The binder, a nanobody, covers a helical face of an HPt domain-containing protein from Algimonas. This surface mixes aliphatic and aromatic side chains with serines, histidines and other polar groups.

Target sequence: MSERQIDFDHLNKYVGGDVALTREIFGLFVHQTEMWGRGLDPASDDDVWESVTHSLKGSAKAVGAVNLATLCEAAEALVGDKRRMGARDVAVQNIEFAIEQIRTEIQRWEHAQSLKDLRGE

Starting nanobody: QVQLVESGGGSVQPGGSLRLSCVVSGYTFIIPFIGWFRQVPGKGLEWVSGISLLGSSTYYADSVKGRFTISQDNAKNTVYLQMNSLKPEDTAMYYCAAGFLPFRGPELYEYWGKGTQVTVSS

Predicted complex (target, then binder):
């Protein structure tokens, strides 16, 4: 059992339990991970690699996805002398897995809200 | 480093219009969201409007819906806030801010401009 990937205490501090706002934030976050995920390429020039990993890190921090943010920070450093053979491939694999766990967690959250909506809660 | 520069503030009478601009520069990564906040002296920041630069979705506080329109010019890296039917209670220092998601609290916006004053008085 993996730990929860989204810090809901962090998120609720800023959204105050507003379900509609939370749903919008999650939708935009998922869209951002899909878009930047397509640009997450180990063969990229250092500038492109840094730009994509930094953007993913920023979105992860904002939504409270601490594990993803940590992975993106470590990946962001894999430039210049730190760009070792295979390191970016491992980073991409780890980042992609973390994103999938988060997307699954968001889908479970949305399902729970939809059930509440159907019951009039 | 990311820089945000607001312009277009000024003094107008009630019912008048102003167009604010926020020029974004100096970034080394993609900035996905721009918000406008305003502040009356002695009070906290109030969220006014926001725009997703990735999906072009727009967001407005209830107090400005129907009167304010946020838009972007991608070619100029500029976000605009068109303010129509201005009221005395719209008087404030207006700030643009850059962040990653459409939060309405100012603490999740990483980069801020210096502000532009809007004064609405008869």

Residues are numbered sequentially along each chain, not by an antibody scheme. Every edit is to the binder, whose binding loops are CDR1, CDR2 and CDR3. All structures and outcomes here are computed, and only experiments could confirm the effects on binding.

## Variant 1: three loops

Q: What happens with Pro32 to Trp in CDR1, Tyr59 to Asn in CDR2 and Leu108 to Tyr in CDR3? The original residues rest against the target's Trp36, Glu24 and Tyr14, respectively.

A: The variant comes out behind in the prediction, and the starting design stays. It cannot be placed reliably on the target, so its contacts are unknown. Tryptophan may crowd the space that proline occupies, and asparagine may fall short of target Glu24.

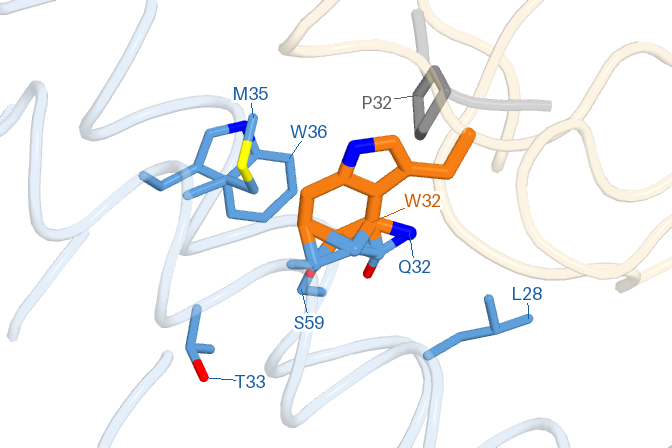
Pro32 to Trp is shown near target Gln32, Met35 and Trp36, with the old side chain gray, the new one orange and target residues blue. Throughout, dashed lines are the polar contacts of just the one model drawn; the text counts only contacts that most of the models share.

## Variant 2: lysines in CDR2

Q: Binder Ser52 grazes target Leu28, and Tyr59 lies against target Glu24. How do Ser52 to Lys and Tyr59 to Lys fare?

A: The calculation disfavors them, and no dependable binding position emerges. Lysine could in principle pair with the glutamate, but losing the aromatic ring or putting a charge beside the leucine may cost more.

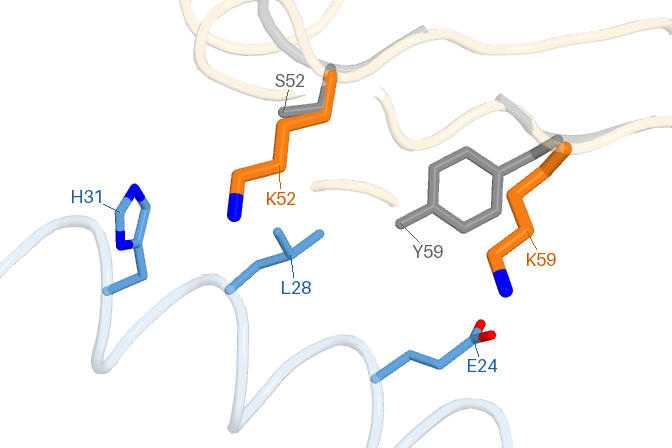
Ser52 to Lys and Tyr59 to Lys are laid onto the earlier design's pose, near target Glu24, Leu28 and His31.

## Variant 3: two phenylalanines

Q: What follows from Phe29 to Asn and Phe100 to Ile? In CDR1, Phe29 meets target Ser51 and His54. In CDR3, Phe100 covers target Ser55, Gly58 and Ser59, while its backbone hydrogen-bonds to target Gln32.

A: This variant ranks lower, with its placement uncertain. Small residues leave a flat stretch of target helix, which a ring probably covers better than branched isoleucine does. The loss of the Phe29 ring could matter too.

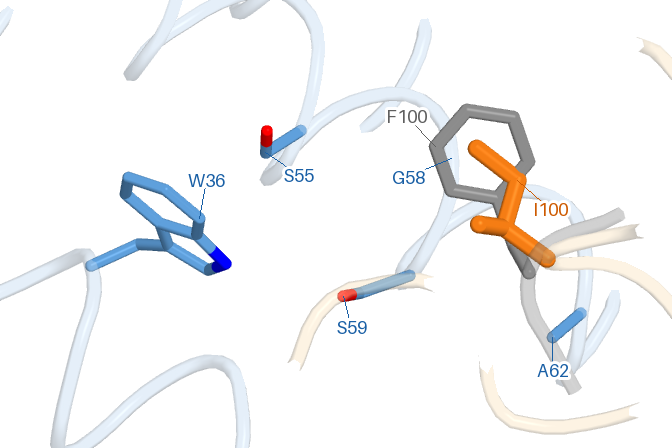
Phe100 to Ile is shown with target Trp36, Ser55, Gly58 and Ser59.

## Variant 4: the middle of CDR3

Q: Besides Phe100 on its flat patch, Leu101 touches target Leu28, Phe29, Ala62 and Val63, and Phe103 touches target Leu11, Tyr14, Ile25 and Ala62. What comes of Phe100 to Gly, Leu101 to Ser and Phe103 to Glu?

A: Together they are predicted to be harmful, and the model finds no trustworthy arrangement. They likely strip away the loop's hydrophobic core while pushing a charge into a greasy pocket.

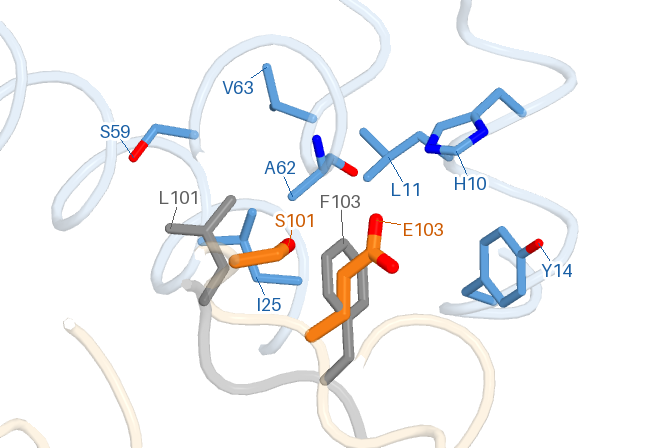
Phe103 to Glu and Leu101 to Ser are laid onto the earlier design's pose, near target Leu11, Tyr14, Ile25 and Val63.

## Variant 5: changing hydrophobic sizes

Q: How does the design take Phe29 to Leu, beside target Ser51 and His54, together with Leu108 to Trp, beside target Tyr14?

A: It falls behind in the prediction, without a settled binding position. Both sites remain hydrophobic, so shape may be the issue: leucine lacks a flat ring, and tryptophan needs much more room.

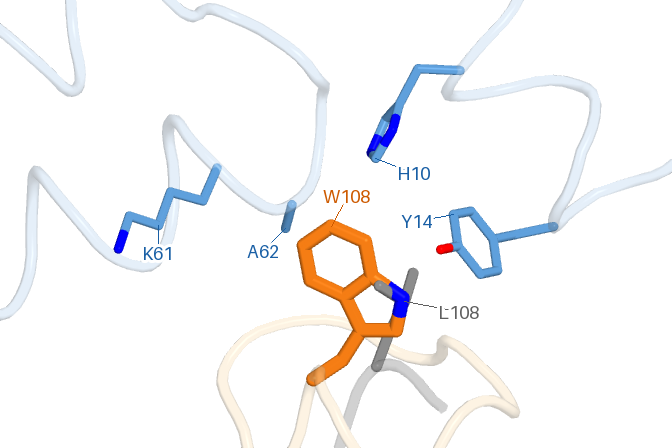
Leu108 to Trp is shown with target His10, Tyr14, Lys61 and Ala62.

## Variant 6: CDR1 and CDR2

Q: Binder Thr28 brushes target Ser51, Phe33 has no lasting target contact, and Leu54 leans on target Gln32 and Met35. What do Thr28 to Ile, Phe33 to Val and Leu54 to Ser do?

A: They are predicted to be harmless but no improvement, so the starting design stays. Ile28 still brushes target Ser51, while Val33 and Ser54 only skim target Leu28. Binder Ile30 gains target Met35, Pro32 shifts from target Trp36 to Gln32, and Phe100 reaches target Trp36. This repacking may offset the leucine's lost contacts.

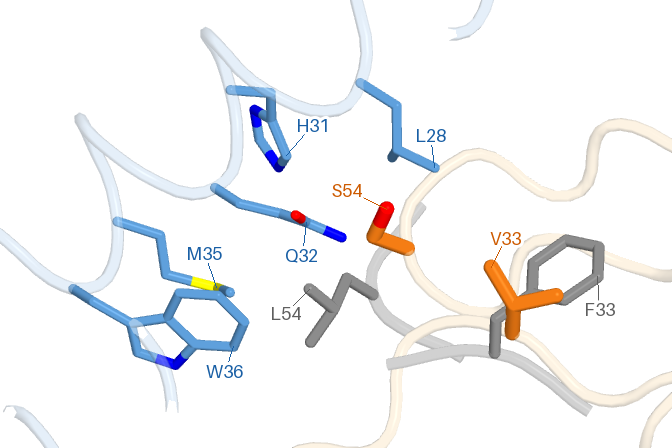
Leu54 to Ser and Phe33 to Val are shown with target Leu28, Gln32 and Met35.

## Variant 7: positions 28 and 105

Q: What about Thr28 to Asn, where the threonine brushes target Ser51, and Gly105 to Ala, where the CDR3 glycine makes no steady contact?

A: The pair comes out far ahead in the prediction and becomes the best design so far. Asn28 makes a backbone hydrogen bond to target Ser51, and Ala105 sets its methyl group against target Tyr14. Alanine may also stiffen the loop, though neither edit is tested alone.

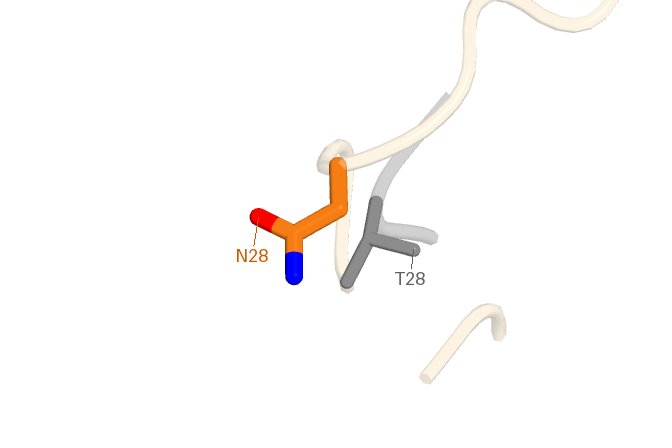
Thr28 to Asn is shown with no target residue close enough to be drawn.

## Variant 8: methionine and larger rings

Q: Binder Phe29 touches target Ser51 and His54, Phe103 sits among target Leu11, Tyr14, Val15, Ile25 and Ala62, and Leu108 meets target Tyr14. How do Phe29 to Met, Phe103 to Trp and Leu108 to Phe compare?

A: They rank far lower than the best design so far. Yet all keep their partners, Trp103 hydrogen-bonds to the backbone of target Ala62, Phe108 reaches target His10, and binder Leu54 gains target His31. Binder Glu107 does lose target Tyr14. The contacts explain little of the drop, although crowding around that tyrosine is possible.

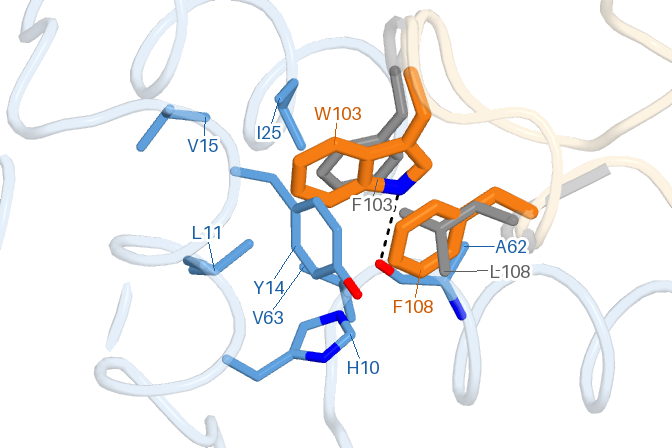
Phe103 to Trp and Leu108 to Phe are shown with target His10, Leu11, Tyr14 and Ala62.

## Variant 9: positions 30 and 108

Q: In CDR1, Ile30 rests on target Trp36 and makes a backbone hydrogen bond to target Ser55. What is the effect of Ile30 to Leu, along with Leu108 to Pro beside target Tyr14?

A: The variant is disfavored by the calculation. Leu30 only grazes its former partners, while Pro108 keeps target Tyr14. Binder Leu101 and Arg104 gain target Ile25 and Leu21, respectively, but binder Glu110 loses a hydrogen bond to target His54. Proline may reshape CDR3, adding to the loosening in CDR1.

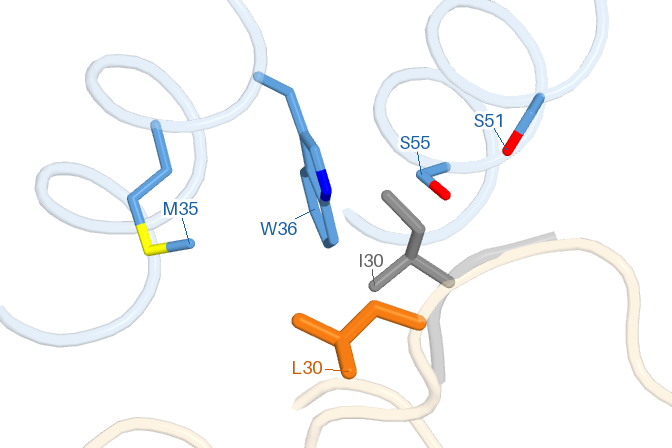
Ile30 to Leu is shown with target Met35, Trp36, Ser51 and Ser55.

## Variant 10: positions 30 and 104

Q: Ile30 again starts out touching target Trp36 and Ser55, and Arg104 in CDR3 has no stable partner. What results from Ile30 to Val and Arg104 to Phe?

A: The ranking is about level, and neither edit is kept. Val30 retains only a faint touch on target Trp36, while Phe104 settles against target Leu21. A hydrophobic gain may balance the loss, or neither may matter much.

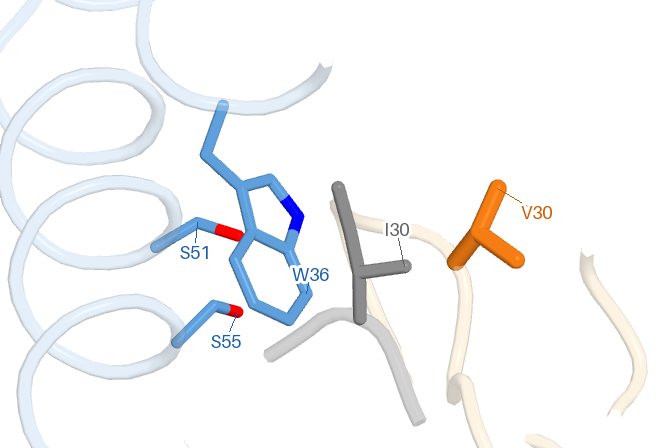
Ile30 to Val is shown with target Trp36, Ser51 and Ser55.

## Variant 11: tyrosines and a valine

Q: Binder Ile31 has no steady contact, Ser52 grazes target Leu28, and Phe100 covers target Ser55, Gly58 and Ser59. Where do Ile31 to Tyr, Ser52 to Val and Phe100 to Tyr lead?

A: The set is predicted to be helpful and becomes the best design so far. Val52 now presses against target Leu28, a natural hydrophobic match. Tyr100 keeps the flat patch and the backbone bond to target Gln32, and adds target Trp36. Tyr31 finds no partner. Binder Glu107 gains a hydrogen bond to target Tyr14, and Glu110 nestles against target His54. Closer packing probably contributes, but the credit cannot be divided.

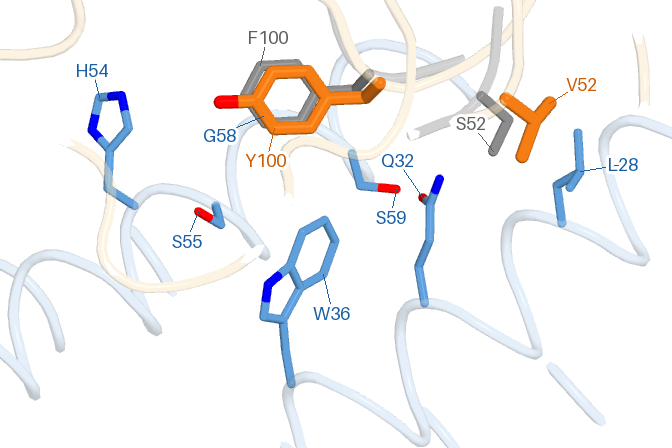
Phe100 to Tyr and Ser52 to Val are shown with target Leu28, Trp36, Ser55, Gly58 and Ser59.

## Variant 12: two leucines

Q: Binder Leu54 now touches target Met35, and Leu101 touches target Ile25, Leu28 and Phe29. How do Leu54 to Pro and Leu101 to Ile turn out?

A: They come out far behind in the prediction, with no reliable placement. Serine is tolerated at position 54 in variant 6, so losing that leucine seems an insufficient explanation. Proline may distort CDR2, or isoleucine's branch near the backbone may fit poorly at position 101.

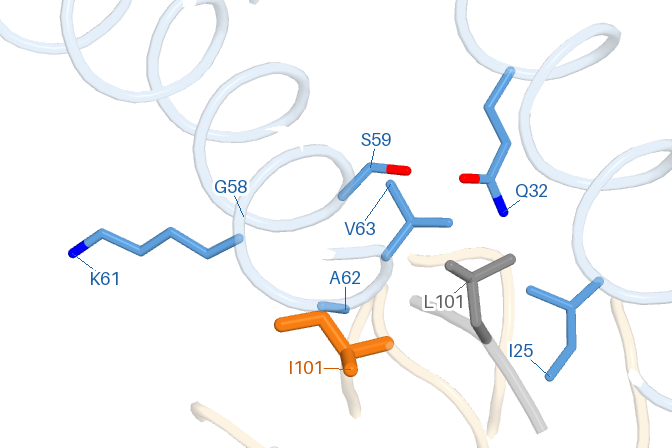
Leu101 to Ile is laid onto the earlier design's pose, near target Ile25, Ser59, Ala62 and Val63.

## Variant 13: positions 32 and 54

Q: What changes with Pro32 to Gly and Leu54 to Glu? The proline lies against target Gln32 and Trp36, and the leucine against target Met35.

A: The calculation favors this variant, making it the best design so far. Glu54 lies against target His31 and hydrogen-bonds to it, a good use of a carboxylate. Gly32 has no lasting contact, but binder Tyr31 now reaches target Met35 and Trp36, with a backbone hydrogen bond to target Gln32. Glycine plausibly frees CDR1 to bring the tyrosine in.

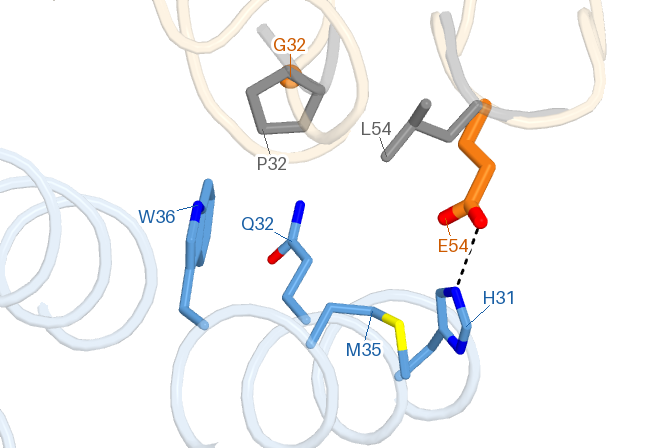
Leu54 to Glu and Pro32 to Gly are shown with target His31, Gln32, Met35 and Trp36.

## Variant 14: positions 102 and 107

Q: In CDR3, Pro102 fits against target Ile25 and Leu28, while Glu107 touches and hydrogen-bonds to target Tyr14. What do Pro102 to Ile and Glu107 to Thr bring?

A: The pair is predicted to be very harmful, leaving the binding position unresolved. Proline may hold the loop's turn in shape, and threonine may be too short to reach the tyrosine.

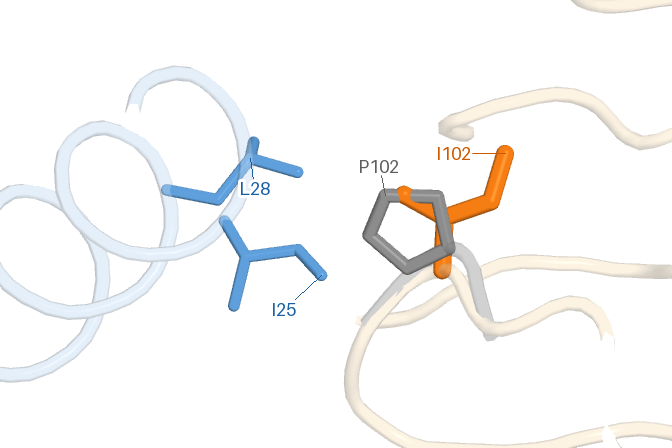
Pro102 to Ile is shown with target Ile25 and Leu28.

## Variant 15: positions 59, 102 and 107

Q: Binder Tyr59 now hydrogen-bonds to target Glu24, Pro102 touches target Ile25 and Leu28, and Glu107 bonds to target Tyr14. How does the design respond to Tyr59 to Lys, Pro102 to Ile and Glu107 to Leu?

A: It ranks far lower and cannot be positioned with confidence. Leucine's side chain cannot form the glutamate's hydrogen bond, and lysine lacks the tyrosine's ring. The shared Pro102 edit is also a suspect, though it is never isolated.

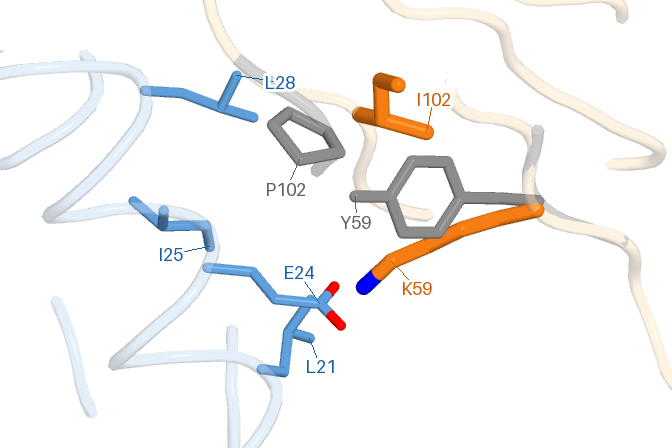
Pro102 to Ile and Tyr59 to Lys are laid onto the earlier design's pose, near target Glu24, Ile25 and Leu28.

## What the predictions favor

The best design overall is variant 13, which ranks far higher than the start and has a confidently predicted interface. It carries Thr28 to Asn, Ile31 to Tyr, Pro32 to Gly, Ser52 to Val, Leu54 to Glu, Phe100 to Tyr and Gly105 to Ala.

Final sequence: QVQLVESGGGSVQPGGSLRLSCVVSGYNFIYGFIGWFRQVPGKGLEWVSGIVLEGSSTYYADSVKGRFTISQDNAKNTVYLQMNSLKPEDTAMYYCAAGYLPFRAPELYEYWGKGTQVTVSS

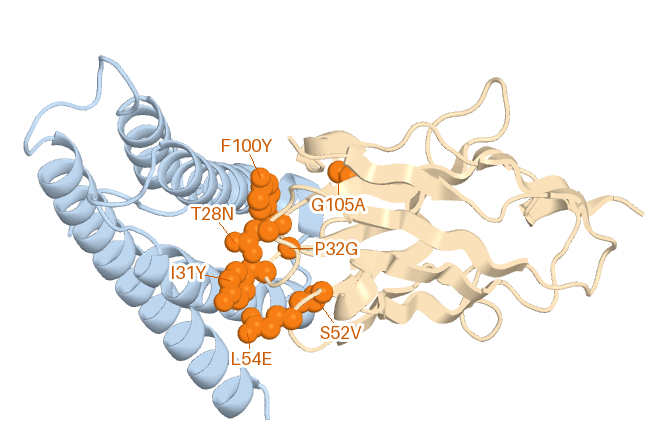
The final complex is shown with the target pale blue, the binder pale orange and side chains that differ from the start as orange spheres.

The predictions favor a closely fitted CDR3. Its Tyr100 ring covers the flat patch around target Gly58, while Leu101, Pro102 and Phe103 fill the hydrophobic surface formed by target Leu11, Tyr14, Val15, Ile25, Leu28, Phe29, Ala62 and Val63. Small Ala105, hydrogen-bonding Glu107 and aliphatic Leu108 surround target Tyr14.

Nearby, the favored design sets Val52 on target Leu28 and Tyr31, beside flexible Gly32, on target Met35 and Trp36. At the rim it uses hydrogen-bonding side chains: Tyr59 for target Glu24, Glu54 for target His31, and Glu110 and Tyr111 for target His54.

Since edits always come in groups, the cautions apply to combinations. The predictions disfavor those that make the CDR3 core polar, replace binder Phe29, Tyr59 or Pro102, enlarge positions 103 or 108, or put proline at 54 or 108.